The target is a TonB C-terminal domain-containing protein from Polaribacter.

Target sequence: MKKLSIVLVISLMTVFSSFANNNDDKVKEEVNNKLRNKIENLLGDYQNILDNSEEKTSVKFLINRKGEIIVLSVNTNKQNIANYIKTKLNYKRTAIKNVKFLKAYTLPIKFVKE

Starting antibody Fv, with VH and VL each numbered sequentially: VH: QVQLQQSGAELVKPGASVKLSCKASGYNFTDHNIYWVKQRPGQGLEWIGEINPVFGLTNFNEKFKSKATLTVDKSSSTAYMQLSSLTSEDSAVYYCTRPEGDNYWGQGTLVTVSA VL: DIQMTQSPASLSVSVGETVTITCRASENIGKTLAWYQQKQGKSPQLLVYATSELDDGVPSRFSGSGSGTQYSLKINSLQSEDFGSYYCQHNYENVLTFGGGTKLEIK

Modelled complex:
Amino acid sequence: MKKLSIVLVISLMTVFSSFANNNDDKVKEEVNNKLRNKIENLLGDYQNILDNSEEKTSVKFLINRKGEIIVLSVNTNKQNIANYIKTKLNYKRTAIKNVKFLKAYTLPIKFVKE
Amino acid sequence: QVQLQQSGAELVKPGASVKLSCKASGYNFTDHNIYWVKQRPGQGLEWIGEINPVFGLTNFNEKFKSKATLTVDKSSSTAYMQLSSLTSEDSAVYYCTRPEGDNYWGQGTLVTVSA
Amino acid sequence: DIQMTQSPASLSVSVGETVTITCRASENIGKTLAWYQQKQGKSPQLLVYATSELDDGVPSRFSGSGSGTQYSLKINSLQSEDFGSYYCQHNYENVLTFGGGTKLEIK
Repeated sequence: MKKLSIVLVISLMTVFSSFANNNDDKVKEEVNNKLRNKIENLLGDYQNILDNSEEKTSVKFLINRKGEIIVLSVNTNKQNIANYIKTKLNYKRTAIKNVKFLKAYTLPIKFVKE
Repeated sequence: QVQLQQSGAELVKPGASVKLSCKASGYNFTDHNIYWVKQRPGQGLEWIGEINPVFGLTNFNEKFKSKATLTVDKSSSTAYMQLSSLTSEDSAVYYCTRPEGDNYWGQGTLVTVSA
Repeated sequence: DIQMTQSPASLSVSVGETVTITCRASENIGKTLAWYQQKQGKSPQLLVYATSELDDGVPSRFSGSGSGTQYSLKINSLQSEDFGSYYCQHNYENVLTFGGGTKLEIK
């Protein structure tokens, strides 16, 4: 049984809008949850890349206008972890409605050895 | 509304340390990294580093790795930057900012290093 | 590290003129360039992200362009509220760098 312990997707876009906050807040929360779940599923079975009982990192990415994930950076000095994340996420199509294109997100990731 | 409220101005002596705060409100604090930026009087902007509030993971401009220490307190939604071994070159306005998603900046904290 | 060369360092212009500010990166930064405006005594504010995308509420007289290592911010029909300092910024490969800035002053 394999499980990512924590995956967070950070996305906020409408705070500068003077009057469009009520329904926009709900839509953003839904987009964030769907994007987090999609990325968690894409990362898949990571057990073979772990040396330690856990690895904490974060990924910065954007969604291009084709709806694909583009990884901008991975905060780790372990190249195998960075390569795993890039391989699993880059160019994967999200198909998530209302996603804000070309804005950067940061997703903290904790891999746990079972 | 999202706000980044920074601590007040500091007047400190050379060789001392100072700890600056940046209190976030209006969003879930753990959703976004906090970045720190230095601006000397009449000068441009200089990135110091960033911190991920979930795990406390940091990423630094190499120039500032030994100068700055970044921490967070999740329970108070506050990010901190400690500057050590202060010299006159550290006299500046320091900003916290949340550039990911929608972009927000704190109002800045003036640090003056004077004998 | 990626160096950002921003030009001009200062520019004296009149209301109604069109200005172009340029930013050159020492390496390809993949269109991850942003532009910030800073009015005197204020915090910086985002104008443009991802090279050409205007942030919400930014007037259409601002436009960004570029690719690879060469990027520009254009301000058409300059208004009195546009005076201040402008900075390019990239965030690529765990490095965040600002350009040296451009001070835009009334002629």

Every structure here is modelled, and every effect on binding is a prediction rather than a measurement.

## Trial 1: VH position 50

What happens with VH E50L, in CDR-H2?

Result: The change is strongly disfavored by the calculation. VH E50 forms a salt bridge with target K60, and with leucine there the model cannot place the antibody reliably. Leucine offers no charge, so the likely cost is leaving that lysine without its acidic partner. The starting design remains the baseline.

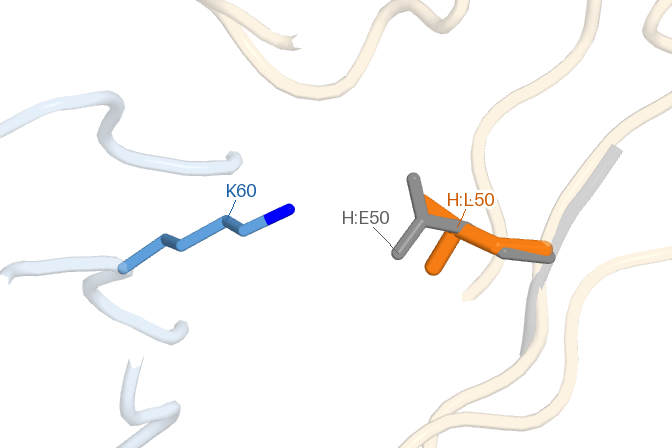
VH E50L beside target K60, with the old side chain in gray, the new one in orange and the target in blue. The close-ups each come from a single predicted structure, whose polar contacts are dashed; a bond that most other predictions lack is treated as absent in the text.

## Trial 2: CDR-H3

How do VH E100R, G101F and D102E fare together?

Result: They underperform badly in silico and are dropped. In the baseline, VH E100 hydrogen-bonds to target T106, VH G101 makes a backbone hydrogen bond with target A104, and VH D102 pairs with target K28. The variant has no dependable binding geometry. Arginine may be repelled by this lysine-rich surface, and phenylalanine may crowd the backbone contact, but their effects cannot be separated.

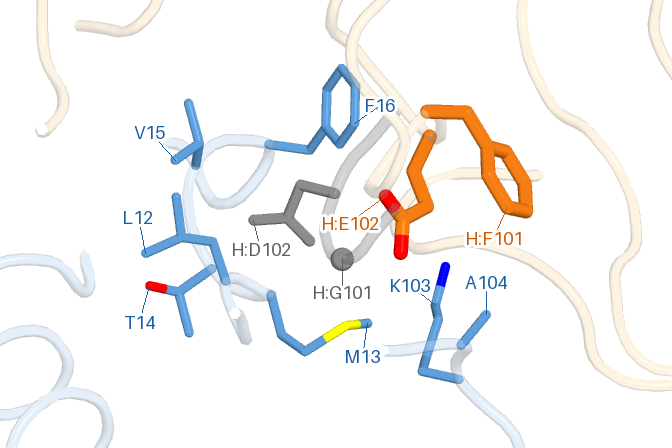
VH G101F and D102E, laid onto the earlier design's pose, with target L12 to F16, K103 and A104.

## Trial 3: VL position 92

What does VL Y92I do in CDR-L3?

Result: The modelled interaction gets stronger, and this becomes the baseline. The tyrosine has no consistent target contact, while isoleucine just grazes target L72. Elsewhere, VH E100 begins to pack against target A104. A purely nonpolar side chain may suit the neighborhood of L72, though so light a touch does not fully explain the gain.

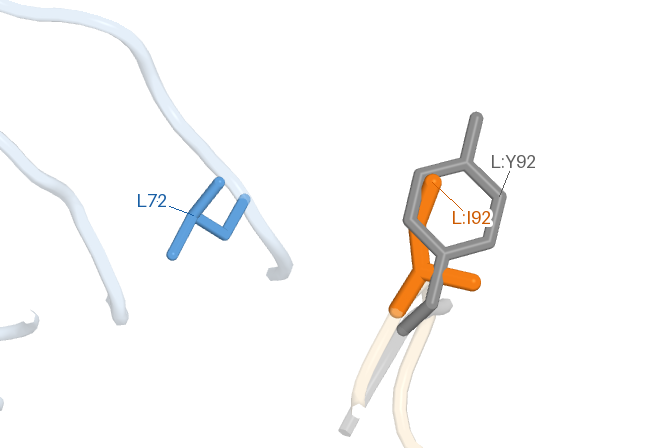
VL Y92I next to target L72.

## Trial 4: CDR-H2, CDR-H3 and CDR-L3

What follows from combining VH F55D, VH D102N and VL E93P?

Result: The set is predicted to destabilize the complex severely, and the baseline stays. VH F55 normally lies against target K56, P108, I109 and K110, while VH D102 now pairs with target K28 and K100. VL E93 makes a backbone hydrogen bond with target L72 and a salt bridge with target K86.

The variant cannot be positioned with confidence. It gives up an aromatic surface, the charges behind those salt bridges and, through proline, a backbone NH. Any of these losses could contribute.

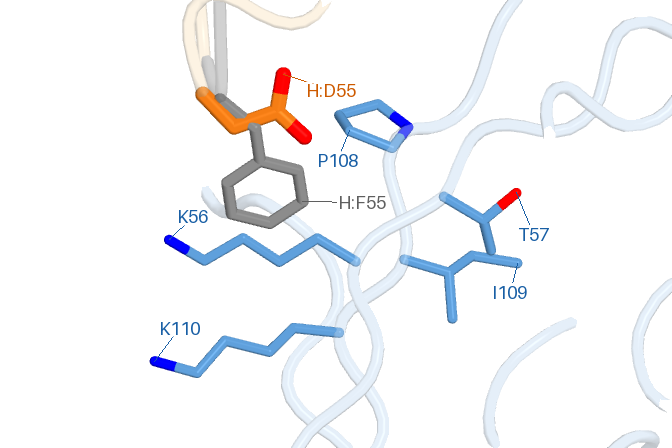
VH F55D, laid onto the earlier design's pose, with target K56, T57, P108, I109 and K110.

## Trial 5: CDR-H1, CDR-H2 and CDR-L1

What about VH N28T, VH N52E and VL K31I together?

Result: This combination outperforms the baseline by a wide margin in silico, and all three changes carry forward. VH T28 brushes target V15 and S17, where asparagine had no lasting contact. VH N52 only skimmed target T106 and P108, whereas glutamate packs against P108. VL I31 rests on target L102, replacing a lysine with no steady partner. VL T32 also gains packing on target L72, while VH D31 loses a hydrogen bond to target N32.

Covering exposed leucines and making the binder less positive both plausibly suit this basic target, but no single change can be credited.

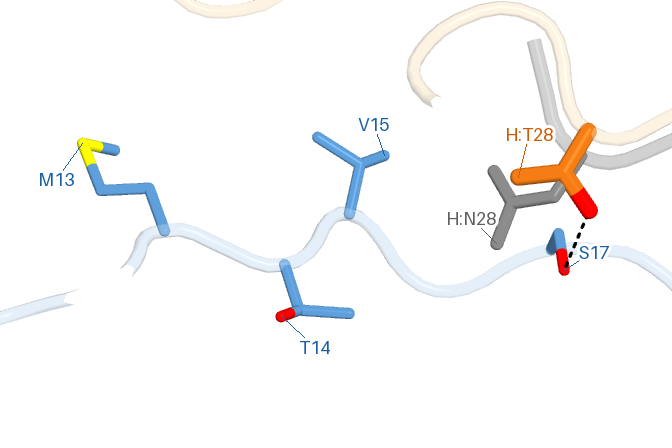
VH N28T with target M13, T14, V15 and S17.

## Trial 6: VH position 99

How does VH P99M, in CDR-H3, affect the complex?

Result: It is predicted to stabilize the complex and joins the baseline. Neither proline nor methionine holds a contact with the target, so the effect appears indirect. VH D102 gains a salt bridge with target K103, VH L57 gains packing on target K56, and VH E100 trades its hydrogen bond to target T106 for packing. VL N94 loses a hydrogen bond to target S73. Removing proline's backbone constraint may let the loop settle differently.

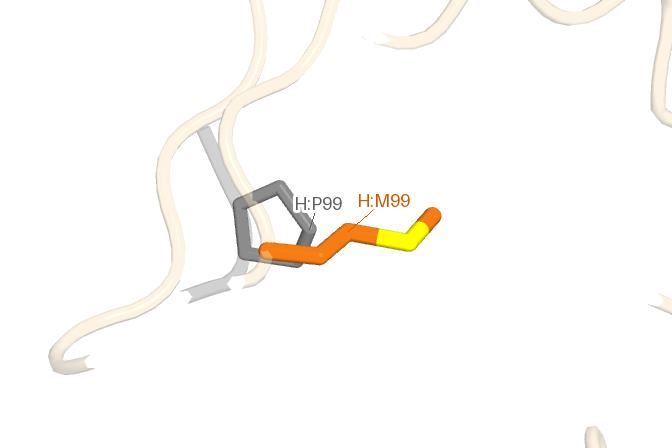
VH P99M, with no target residue close enough to be drawn.

## Trial 7: VL position 92

Does VL I92F make a difference in CDR-L3?

Result: The modelled interaction is essentially unchanged, so isoleucine stays. Phenylalanine packs against target L72, which isoleucine only grazes, yet the extra contact brings no predicted gain. Since phenylalanine matches a residue that beat tyrosine, tyrosine's hydroxyl may have been more of a problem than its ring.

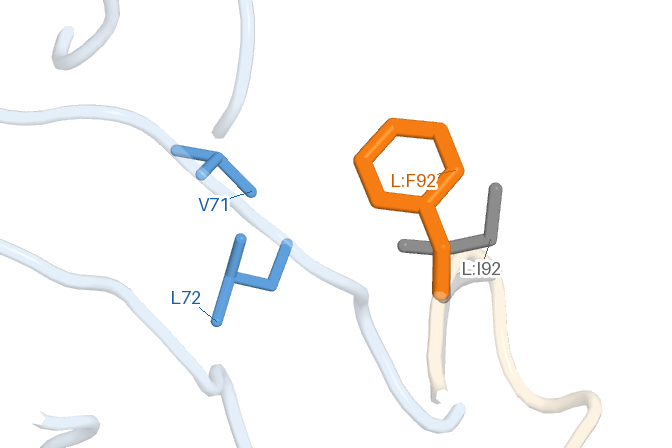
VL I92F with target V71 and L72.

## Trial 8: VH position 59

What is the effect of VH N59F, in CDR-H2?

Result: The calculation disfavors it, and it is set aside. Both side chains make only glancing contact with target N75. However, VH T58 loses its backbone hydrogen bond to N75, and VH L57 comes off target K56. VL N94 regains its bond to target S73, evidently without making up the difference. The bulky ring may displace the neighboring stretch of CDR-H2.

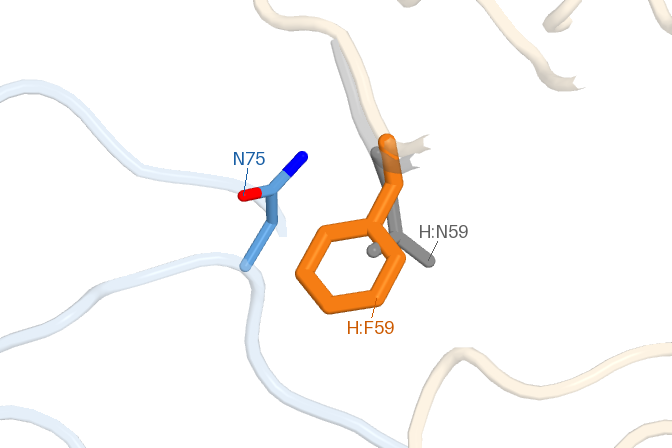
VH N59F beside target N75.

## Trial 9: VH position 31

How does the design respond to VH D31S, in CDR-H1?

Result: It performs about the same in silico, and the baseline keeps aspartate. VH D31 lightly touches target N32 and T106, and serine retains only the touch on T106. With no salt bridge to lose, this position seems to have little need for its charge.

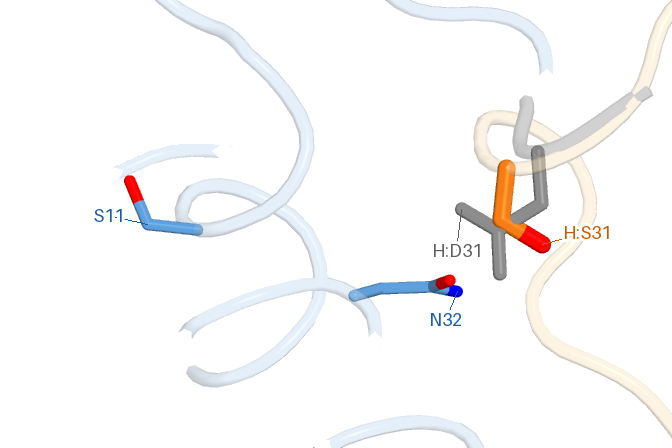
VH D31S with target S11 and N32.

## Trial 10: VL position 93

What comes of VL E93N, in CDR-L3?

Result: The calculation shows no clear preference, so glutamate stays. Asparagine loses the salt bridge with target K86 but preserves the backbone hydrogen bond with target L72. VL N93 and N94 also gain backbone hydrogen bonds to target S73. These may offset the lost charge pair, or that pair may contribute little.

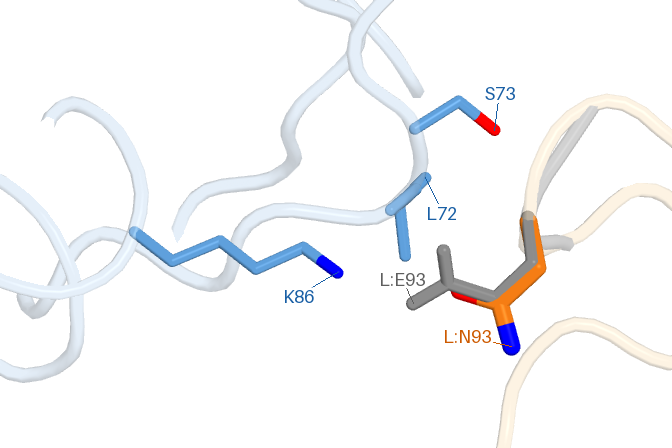
VL E93N with target L72, S73 and K86.

## Trial 11: CDR-H1 and CDR-H2

What happens when VH D31E, E50L and N59K are combined?

Result: The modelled interaction gets much weaker, and none is kept. VH E31 trades light contacts with target N32 and T106 for packing on target M13. VH L50 loses the salt bridge with target K60 and merely brushes target N75. VH K59 skims N75 as asparagine did, but the backbone bond from VH T58 to N75 disappears.

VH E100 now packs and pairs with K60, and VL N94 bonds to target S73, without rescuing the design. E50L is the leading suspect, given its large predicted cost alone in trial 1, though the other changes may add to it.

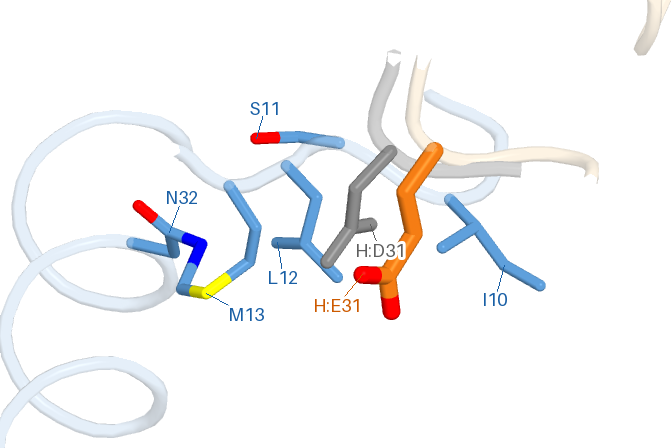
VH D31E with target I10 to M13 and N32.

## Trial 12: VL position 94

How does VL N94P fare in CDR-L3?

Result: It is predicted to destabilize the complex, so asparagine stays. VL N94 hydrogen-bonds to the backbone of target V74, whereas proline makes no lasting contact. Neighboring VL E93 gains packing on target S73 but loses its backbone bond with target L72. Proline cannot donate a hydrogen bond and restricts the loop, which probably spoils the fit along this strand.

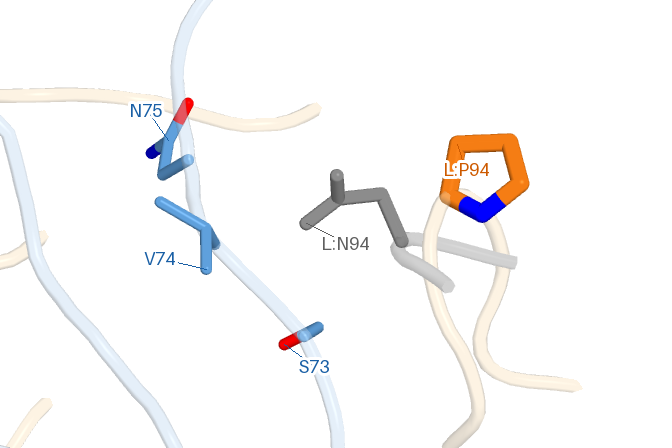
VL N94P with target S73, V74 and N75.

## Trial 13: VH position 52

What does VH E52W do in CDR-H2?

Result: Tryptophan underperforms in silico and is not adopted. In the current baseline, VH E52 only grazes target S58 and P108. Tryptophan hydrogen-bonds to target S58 and T106 and packs against S58, K60 and N75, so the contacts alone do not explain the decline. The ring may crowd K60, or the negative charge near that lysine may be missed.

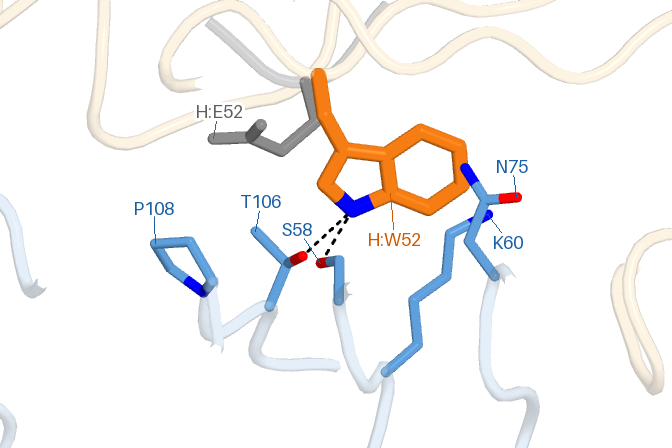
VH E52W with target S58, K60, N75, T106 and P108.

## Trial 14: CDR-H1, CDR-H3 and CDR-L2

What is the joint effect of VH T30I, VH E100L and VL E53D?

Result: The modelled interaction gets weaker, and the baseline stands. VH I30 brushes target V9, where threonine had no regular contact. VH L100 packs on target K60 and A104, in place of glutamate's A104 and T106. The shorter VL D53 keeps the salt bridge with target R65 but no longer packs on target L102.

The antibody also shifts on the target, losing VH G101's backbone bond with A104 and VH L57's packing on target K56. These losses may explain the result, but cannot be assigned to one change.

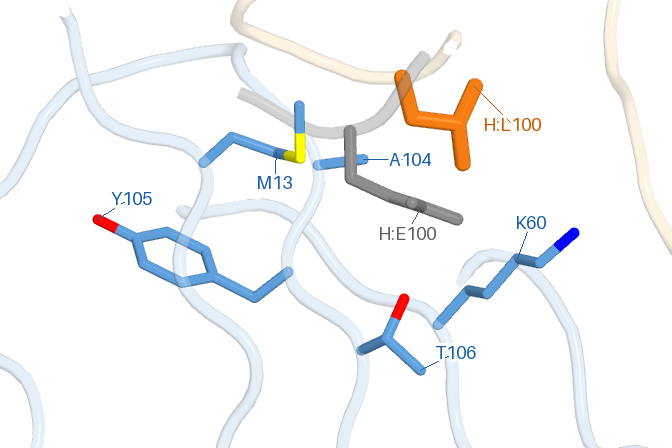
VH E100L with target M13, K60, A104, Y105 and T106.

## Trial 15: VL position 92

How does VL I92L compare in CDR-L3?

Result: The predicted stability of the complex holds level, and isoleucine is retained. Like phenylalanine, leucine packs more fully against target L72 with no computed benefit. The position appears to accept several nonpolar shapes.

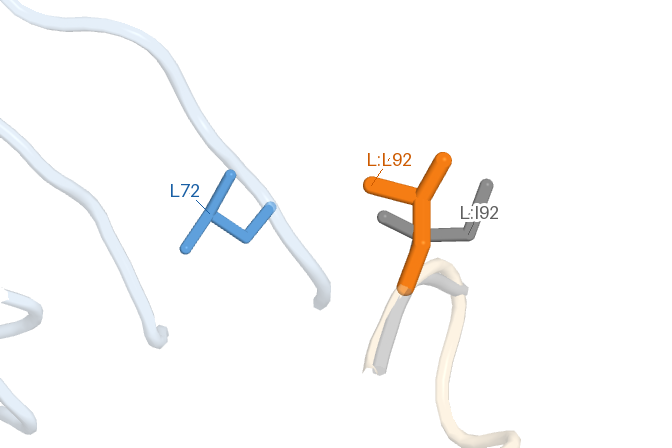
VL I92L next to target L72.

## The overall best design

The baseline from trial 6 is the best design, with a confidently modelled interface that far outperforms the start in silico. It carries VH N28T, N52E and P99M, plus VL K31I and Y92I.

Final sequences: VH: QVQLQQSGAELVKPGASVKLSCKASGYTFTDHNIYWVKQRPGQGLEWIGEIEPVFGLTNFNEKFKSKATLTVDKSSSTAYMQLSSLTSEDSAVYYCTRMEGDNYWGQGTLVTVSA VL: DIQMTQSPASLSVSVGETVTITCRASENIGITLAWYQQKQGKSPQLLVYATSELDDGVPSRFSGSGSGTQYSLKINSLQSEDFGSYYCQHNIENVLTFGGGTKLEIK

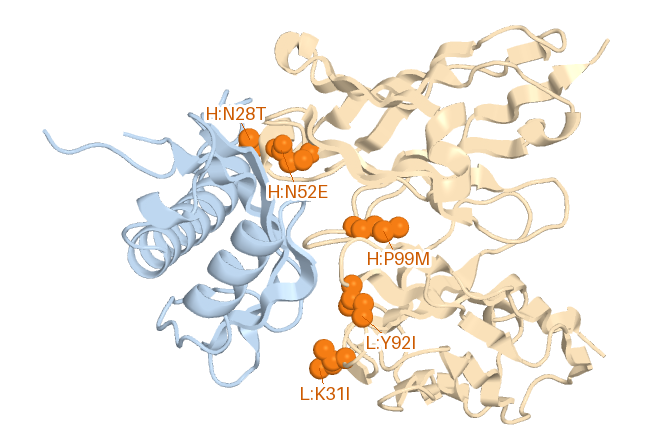
The whole final complex, with the target in pale blue, the binder in pale orange and side chains that differ from the start as orange spheres.

## What this target wants

The predictions favor acidic partners for the target's basic residues. The clearest case is VH E50 with target K60, which also receives a hydrogen bond from VH Y35. In the best model, VH D102 pairs with target K100 and K103, VL D55 with K103, and VL E53 with target R65, though these are not tested individually. The charges at VH D31 and VL E93 appear replaceable.

The favored design also covers nonpolar patches. VH V54 and the aromatic F55 sit on target P108, with VH L57 against target K56 and T57. VL I31, Y49, A50 and E53 surround target L102. Near target L72, VL position 92 does comparably with isoleucine, leucine or phenylalanine.

Hydrogen bonds involving the backbone appear worth preserving: VH G101 to target A104, VH T58 to target N75, VL E93 to target L72 and VL N94 to target V74. Behind the interface, methionine is favored over proline at VH position 99.

The calculations argue against leucine at VH 50, bulky aromatics at VH 52 or 59, and proline at VL 94. Added contacts alone do not ensure stronger predicted binding here, so the predictions favor side chains that fit while leaving the K60 salt bridge and the backbone bonds intact.